Fitting an antibody Fv to a helix-and-loop patch of a Paenibacillus spore coat protein

This site posed a mixed chemical problem. Its helices and loops set aromatic and aliphatic side chains, which favor burial, beside acids and an arginine, which are costly to take out of water without a polar partner. The target was a Paenibacillus spore coat protein, possibly just one domain of it. All structures and binding effects here were computed, not measured, and may be mistaken.

Target sequence: MSDANQNSNEQSDFTKSNEDATQPVHLTQGEINALQKAILFLKFECEETESLLYSGSPLLNSVLEKVRDVSAFGEYAKELHSRPNEHAERFMRTKLERSYAEEIAPRERTEDQKIDILTSCMYPYPVK

Starting Fv: VH: QVQLTESGPGLVAPSQSLSITCTVSGFSFTKSMMHWVRQPPGKGLEWLVVIDKNGYAAYNSALKSRLSISKDNSKSQVFLKMNSLQTDDTAMYYCARLGSKDYWGQGTTLTVSS VL: DIELTQSPATLSVTPGDSVSLSCRASQSINDFLHWYQQKSHESPRLLIKYASTLESGIPSRFSGSGSGTDFTLSINSVETEDFGMYFCQQSLNVLATFGGGTKLEIK

Predicted complex (target, then binder):
């Protein structure tokens, strides 16, 4: 009996539980830091507009929130994130403007829709 | 209603070790970062160390080899230990919660003298 | 390490004067700069947080300004209760560095 049957069951359970249930994982502080740095790099250091697929992800924003709660000095990080970050906001606004200009079939967006997109991309920082 | 109370030995001989306790009430101790700050007589404030809710610590680099911090959540207490005391360690020692809700103890005096 | 340099070391004034105290950071700390007052035989008391936000219960004659590396605490019309030490403190990192302090004393 191969592992194919077990892998199929695991993929089915993973897909079903990915929306409604949590799965416990054990991460070191180093792994938590690496994950945070990777996501923040995609948001605020990566200039490629393709990174916006991840920058506005509610799921990745949820990951950032959860790992911060258990991080070394996570409460201190919450304090830092509560303040506007002008450099990060300028970077994100520029990246979003480039992305909108690159659209083959430009969409009309209300100002509220643009603000919502920016807000999701800017997490963990507030939008000024 | 918030109260931070430092308790220590008062007088210690040079080369000995210090242990100071801060007892906290009136806020969620288990979720708070706690700081130690000292002030030599007639001088300014010198930050020493912080401990987060999970027990991770960061230290003043000049004093790191002589300092340690720990906490006991069940007693709402944070502890400062300092080794190899010298006369210039004579100071008022404060525990504090810094940040959005800023609280300081009244301090406890340590005198290092032979 | 982030260093905070306060000036002047001592400021002698008459009640009713308006004064400014300076704090300079060795690198940009954005607005993560806080001001404390310490009267004789008392613990420090927070006056201003995030460079310019007045702490609850602090008189409006106190104000703060600046960002980046240069910060100012202003006292409009000094009162006799304002004499004492003033410290700036940074919170850009967990190493809560304090400045050397400015003594505000009666002329």
């Amino acid at each position: 009996m191969s592992d194919a049957n077990q892998n199929s069951n695991e993929q089915s359970d993973f897909t079903k539980s990915n929306e409604d249930a949590t799965q416990p994982v054990h991460l070191t502080q180093g792994e938590i830091n690496a994950l945070q740095k990777a996501i923040l790099f995609l948001k605020f250091e990566c200039e490629e507009t393709e990174s916006l697929l991840y920058s506005g992800s509610p799921l990745l924003n949820s990951v950032l929130e959860k790992v911060r709660d258990v991080s070394a000095f996570g409460e201190y990080a919450k304090e830092l994130h509560s303040r506007p970050n002008e450099h990060a906001e300028r970077f994100m606004r520029t990246k979003l403007e480039r992305s909108y200009a690159e659209e083959i079939a430009p969409r009309e967006r209300t100002e509220d829709q643009k603000i919502d997109i920016l807000t999701s991309c800017m997490y963990p920082y507030p939008v000024k | 209603q918030v109260q931070l109370t430092e308790s220590g030995p008062g007088l210690v001989a040079p080369s000995q070790s210090l242990s100071i306790t801060c007892t906290v009430s009136g806020f969620s101790f288990t979720k708070s970062m706690m700081h130690w700050v000292r002030q030599p007589p007639g001088k300014g404030l010198e930050w020493l160390v912080v401990i987060d809710k999970n027990g991770y610590a960061a230290y003043n680099s000049a004093l790191k080899s002589r300092l340690s911090i720990s906490k006991d959540n069940s007693k709402s207490q944070v502890f400062l230990k300092m080794n190899s005391l010298q006369t210039d360690d004579t100071a008022m020692y404060y525990c504090a919660r810094l940040g959005s809700k800023d609280y300081w103890g009244q301090g406890t005096t340590l005198t290092v003298s032979s | 390490d982030i260093e905070l340099t306060q000036s002047p070391a001592t400021l002698s004034v008459t009640p009713g004067d308006s004064v400014s105290l300076s704090c300079r950071a060795s690198q940009s700390i954005n607005d993560f700069l806080h001001w404390y007052q310490q009267k004789s035989h008392e613990s420090p008391r927070l006056l201003i947080k995030y460079a310019s936000t007045l702490e609850s219960g602090i008189p409006s004659r106190f104000s703060g300004s600046g960002s980046g590396t240069d910060f100012t605490l202003s006292i409009n019309s000094v009162e006799t209760e304002d004499f004492g030490m003033y410290f700036c403190q940074q919170s850009l990192n967990v190493l809560a560095t304090f400045g050397g302090g400015t003594k505000l004393e009666i002329k």

Binder residues carry HC or LC for the heavy or light chain, and residues without a chain label are the target's. Numbering is sequential along each chain, not an antibody scheme. The starting Fv served as the first running best.

1. As a variant of the running best, the candidate with HC Y56F, HC A57L and LC Y50T was a weaker predicted binder. HC Y56 had rested against A72 and HC A57 had grazed F73, while LC Y50 had hydrogen-bonded to E79 and lain against E79 and R83. Threonine is probably too short to do that job, but the candidate could not be placed reliably, so the cause remained open.

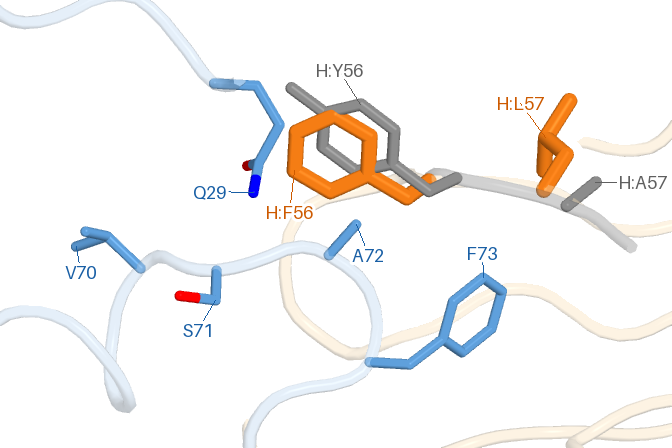
HC Y56F and HC A57L near target A72 and F73, with old side chains gray, new ones orange and target residues blue. Dashes in these pictures mark polar contacts in a single prediction; a bond that most other predictions lack is treated as absent in the text.

2. With HC Y56H, LC F32E and LC V94L, the predicted affinity fell. The original residues had made nonpolar contacts: HC Y56 with A72, LC F32 with L80 and R83, and LC V94 with F73 and Y76. Added polarity or extra bulk might have disturbed these, though no dependable bound structure emerged to show it.

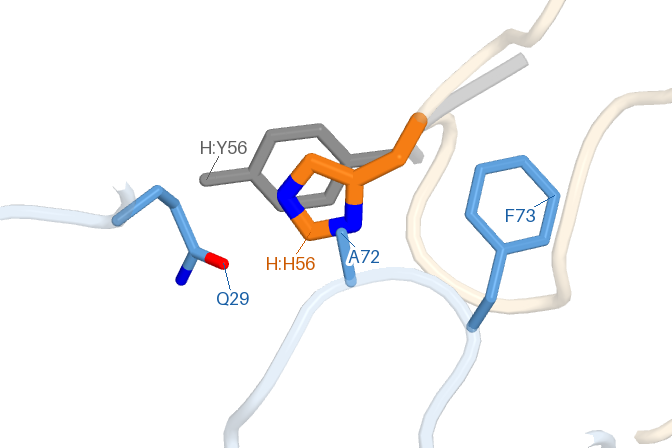
HC Y56H with target Q29, A72 and F73.

3. Had HC D52G, LC D31F and LC S91R gone ahead, the running best would have remained the better predicted binder by far. HC D52 had touched F73 and hydrogen-bonded to its backbone, LC D31 had formed a salt bridge with R83, and the LC S91 backbone had bonded to Y76. Glycine offers no side chain to bond with, and arginine could crowd Y76. With the binding geometry uncertain, neither explanation could be confirmed.

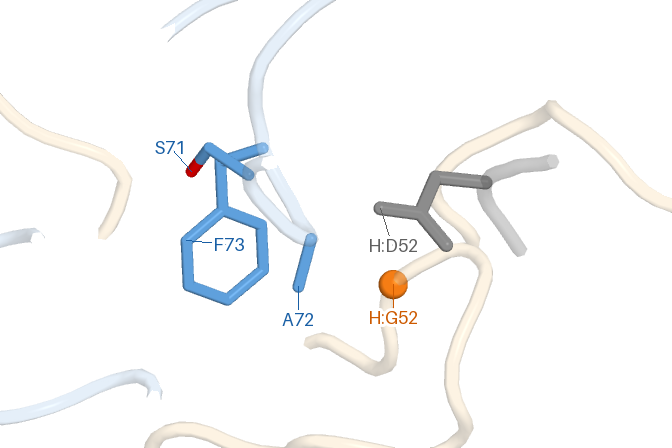
HC D52G beside target S71, A72 and F73.

4. Change: HC M33I, HC V50Y and HC N54Y. Predicted hold on the target: much looser. HC M33 had lain against F73 and Y76, HC V50 against F73, and HC N54 had only brushed V70 and S71. A branched isoleucine and a bulky tyrosine may have left too little room for F73, although the candidate gave no trustworthy complex to check.

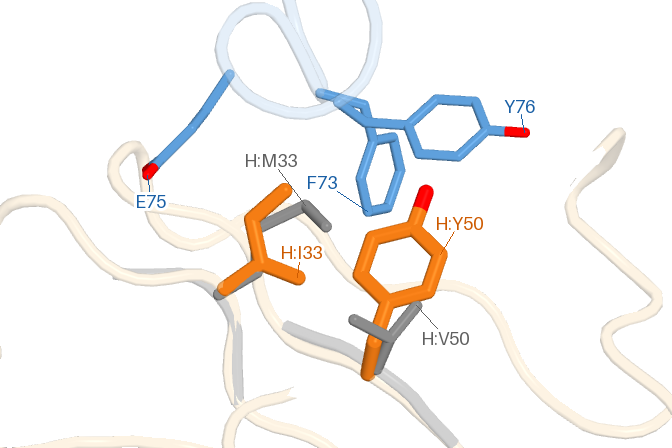
HC M33I and HC V50Y, laid onto the earlier design's pose, with target F73, E75 and Y76.

5. As a variant of the running best, LC F32H was predicted to bind about equally well. Histidine kept the phenylalanine's contacts with L80 and R83, while LC Y50 lost its packing against E79. This CDR-L1 position apparently tolerated a smaller, more polar ring. The substitution was not kept at this point.

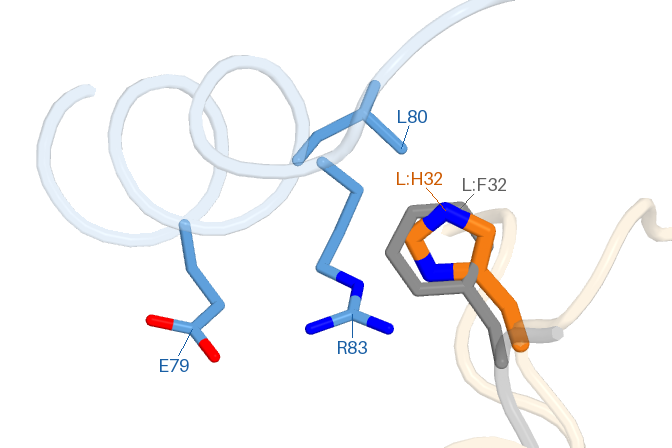
LC F32H with target E79, L80 and R83.

6. With HC K31T, HC S32L and LC Y50A, the computed affinity dropped. The two CDR-H1 residues had merely skimmed E75, whereas LC Y50 had supplied a hydroxyl for E79 and a ring against E79 and R83. Alanine provides neither, making it the natural suspect, but the substitution was not isolated and the new contacts could not be resolved.

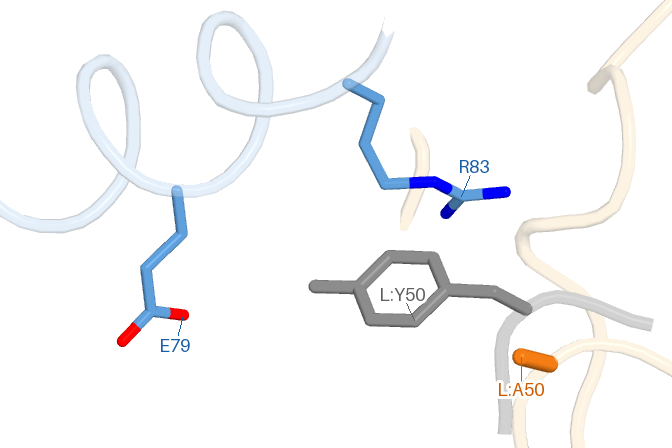
LC Y50A opposite target E79 and R83.

7. Had LC F32E gone ahead alone, the running best would have been roughly matched in predicted binding. Glutamate still touched L80 and replaced the ring's packing against R83 with a salt bridge. Meanwhile LC Y50 stopped packing against E79 and the LC L92 backbone lost its bond to Y76, so gains and losses may have cancelled. This substitution by itself did not account for candidate 2.

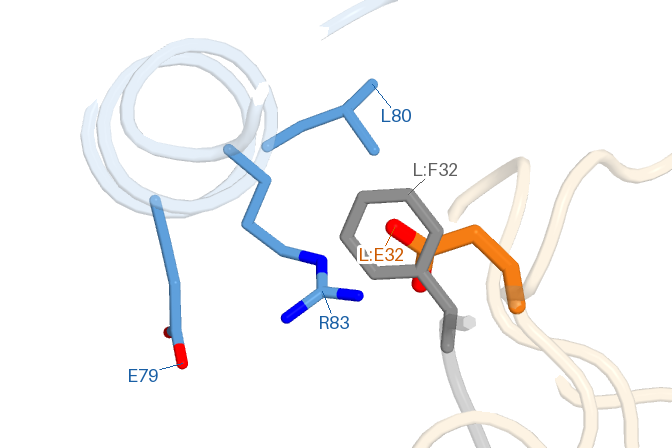
LC F32E with target E79, L80 and R83.

8. Change: LC N93Q. Predicted hold on the target: neither tighter nor looser. This CDR-L3 residue hydrogen-bonded to Y76 through its backbone both before and after, which probably explained why a longer amide mattered so little. The LC V94 backbone also gained a bond to Y76, without evident benefit, and the running best stayed as it was.

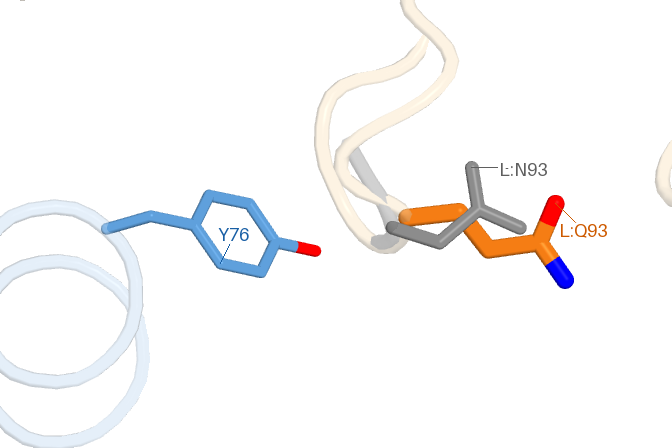
LC N93Q next to target Y76.

9. As a variant of the running best, HC S100M was an about equally effective binder in the prediction. The CDR-H3 serine had made no consistent contact, and methionine only just reached E79. A glancing touch between a nonpolar chain and an acid would be expected to add little. The serine stayed.

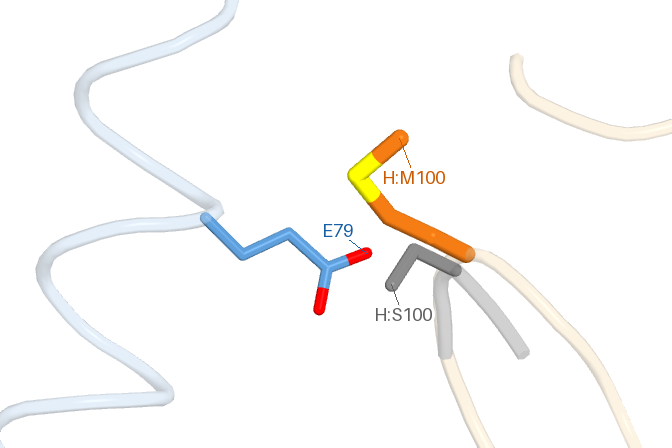
HC S100M near target E79.

10. With LC L92D, the predicted affinity stayed about where it was. Aspartate retained the backbone hydrogen bond to Y76 that leucine had made. Since a hydrophobic side chain could give way to an acid, the main chain seemed to be the working part here. The substitution was not carried forward.

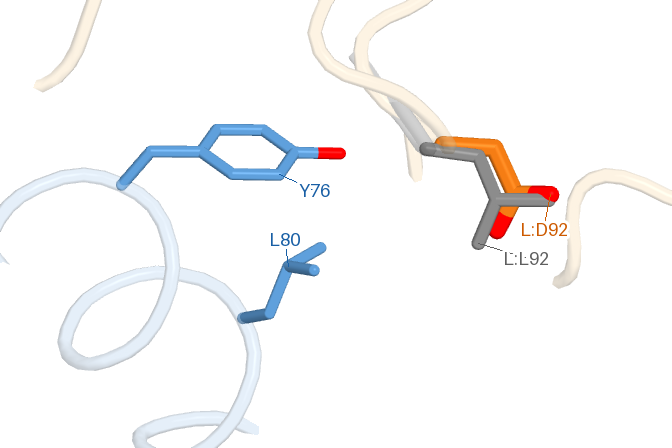
LC L92D with target Y76 and L80.

11. Once HC G99R, LC F32H and LC N93Q went in together, the running best was outperformed in predicted binding, and this candidate replaced it. Where glycine had made no steady contact, HC R99 formed a salt bridge from CDR-H3 to E79. LC H32 still lay against L80 and R83, LC Q93 kept its backbone bond to Y76, and LC V94 gained one. Both LC substitutions had been neutral alone, which pointed to the arginine or to the combination, but HC G99R was never tested by itself.

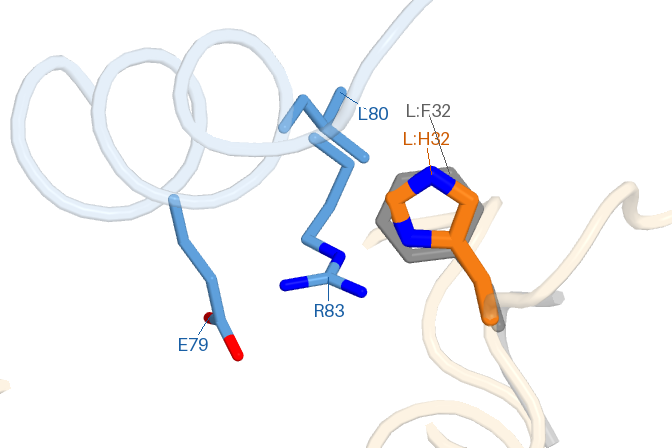
LC F32H with target E79, L80 and R83.

12. Change: HC Y56K, LC Y50L and LC L92I. Modelled hold on the target: far looser. HC Y56 had by then been resting against Q29 as well as A72, LC Y50 had engaged E79 and R83, and the LC L92 backbone had bonded to Y76. Removing an aromatic ring from each chain plausibly cost both packing and the hydrogen bond to E79. No reliable arrangement was found for the candidate, so the blame could not be divided.

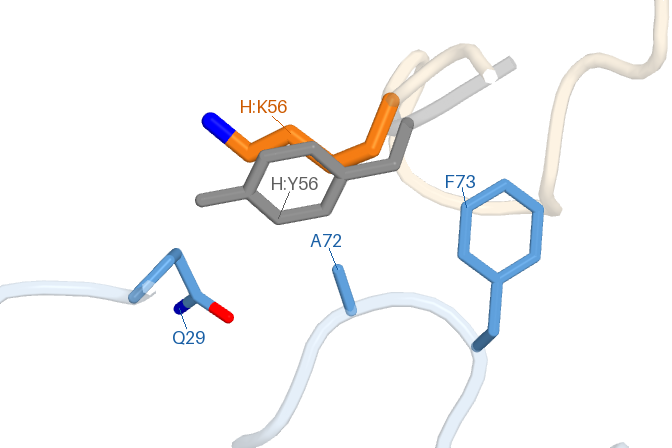
HC Y56K with target Q29, A72 and F73.

13. As a variant of the running best, the candidate with HC K53H, LC T53E and LC L92G was a stronger predicted binder, and all three were carried forward. HC K53, originally bonded to the D69 backbone, had been only grazing that residue, and histidine settled against E75 instead. LC T53 had lacked a steady partner, whereas glutamate reached from CDR-L2 to form a salt bridge with R83. LC G92 preserved the backbone bond to Y76, though LC V94 lost its own. The new contacts with charged residues were plausible contributors, but none was isolated.

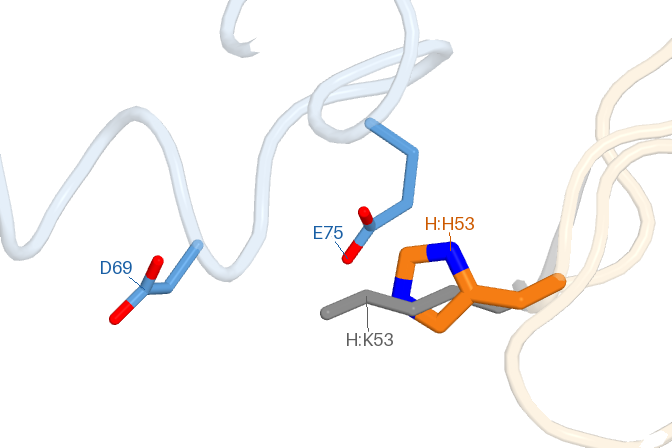
HC K53H with target D69 and E75.

14. With HC D52R, HC Y56F and LC Q93K, the predicted affinity fell sharply. HC D52 had held F73 by packing and a bond to its backbone, HC Y56 had touched Q29 and A72 and hydrogen-bonded to Q29, and the LC Q93 backbone had bonded to Y76. A long cation seemed a poor stand-in for the short aspartate, though the candidate's placement was too uncertain to confirm that.

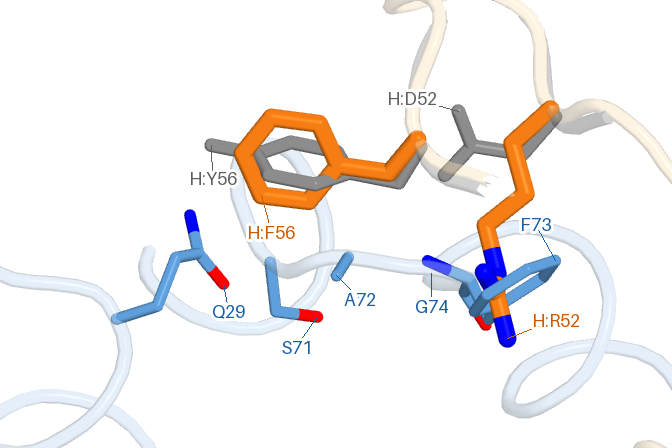
HC D52R and HC Y56F, laid onto the earlier design's pose, with target Q29, A72 and F73.

15. Had HC Y56F gone ahead alone, it would have about matched the running best in predicted binding. Phenylalanine gave up the hydrogen bond to Q29 but stayed against Q29 and A72 and also reached F73. The hydroxyl therefore looked dispensable, shifting suspicion in candidates 1 and 14 toward the accompanying substitutions. Tyrosine was retained.

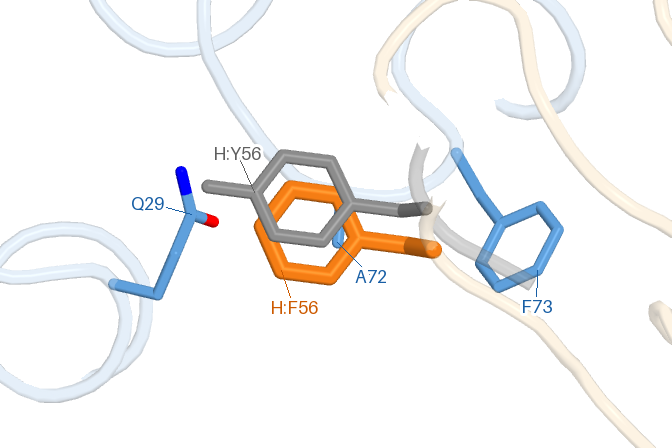
HC Y56F with target Q29, A72 and F73.

16. Change: HC R99A. Computed hold on the target: essentially unchanged. The salt bridge to E79 gave way to a faint touch, and HC M33 lost a contact with E75. The ion pair was apparently not essential in this background, perhaps because pairing barely repaid the cost of shedding water. That also cautioned against crediting it for candidate 11. Arginine stayed in the running best.

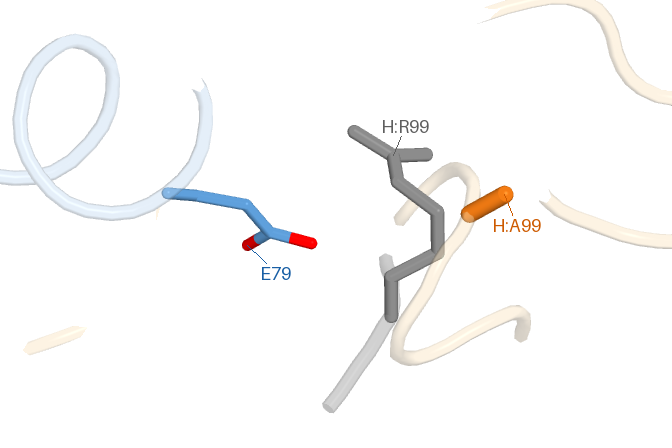
HC R99A opposite target E79.

17. As a variant of the running best, LC D31L was predicted to bind more strongly, and it was kept. Aspartate's salt bridge with R83 was replaced by light leucine contacts with R83 and P84, and neighboring LC N30 gained a hydrogen bond to the P84 backbone. With LC E53 already paired to R83, the aspartate may have been redundant, and replacing it may have let CDR-L1 settle better. Phenylalanine here had accompanied a large predicted loss in candidate 3, but with other substitutions and without LC E53.

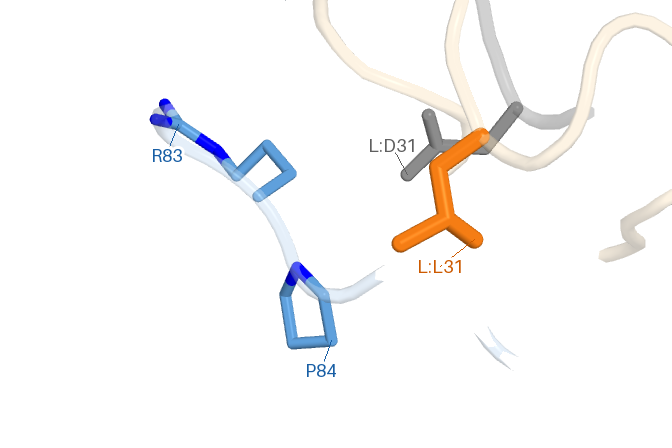
LC D31L beside target R83 and P84.

That candidate was the best overall, carrying HC K53H and HC G99R together with LC D31L, LC F32H, LC T53E, LC L92G and LC N93Q. Its predicted binding was far better than the starting Fv's, although confidence in the modelled interface was only moderate.

Final Fv: VH: QVQLTESGPGLVAPSQSLSITCTVSGFSFTKSMMHWVRQPPGKGLEWLVVIDHNGYAAYNSALKSRLSISKDNSKSQVFLKMNSLQTDDTAMYYCARLRSKDYWGQGTTLTVSS VL: DIELTQSPATLSVTPGDSVSLSCRASQSINLHLHWYQQKSHESPRLLIKYASELESGIPSRFSGSGSGTDFTLSINSVETEDFGMYFCQQSGQVLATFGGGTKLEIK

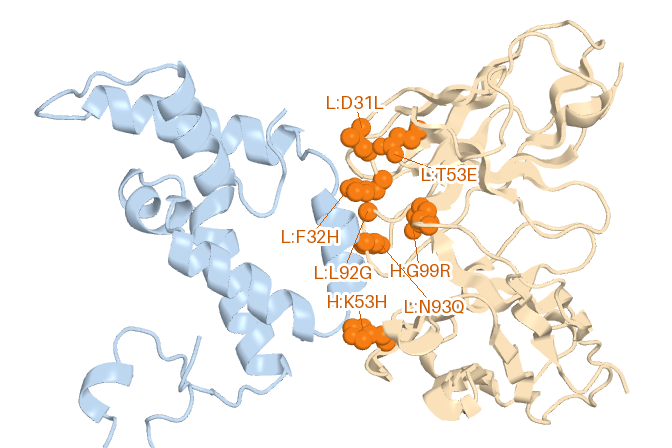
The whole final complex, with the target pale blue, the binder pale orange and side chains that differ from the start as orange spheres.

The predictions favored an interface built around F73 and Y76. HC M33, HC V50, HC A58 and LC V94 supplied small or medium nonpolar side chains there, HC D52 bonded to the F73 backbone, and either tyrosine or phenylalanine served at HC 56. LC 91 to 93 held Y76 through the main chain, with some side-chain freedom at LC 92 and LC 93.

On the charged side, the favored arrangement had LC Y50 against E79 and R83, glutamate at LC 53 paired with R83, and histidine at HC 53 hydrogen-bonded to E75. Leucine was preferred to aspartate at LC 31 in that setting. LC 32 accepted phenylalanine, histidine or glutamate, and HC 99 accepted arginine or alanine.

The predictions argued against replacing LC Y50 or HC D52, putting histidine or lysine at HC 56, and adding bulk at HC 50 or LC 91, though each warning came only from combined substitutions. They also gave no reason to chase salt bridges for their own sake, since adding or removing one did not reliably track predicted binding.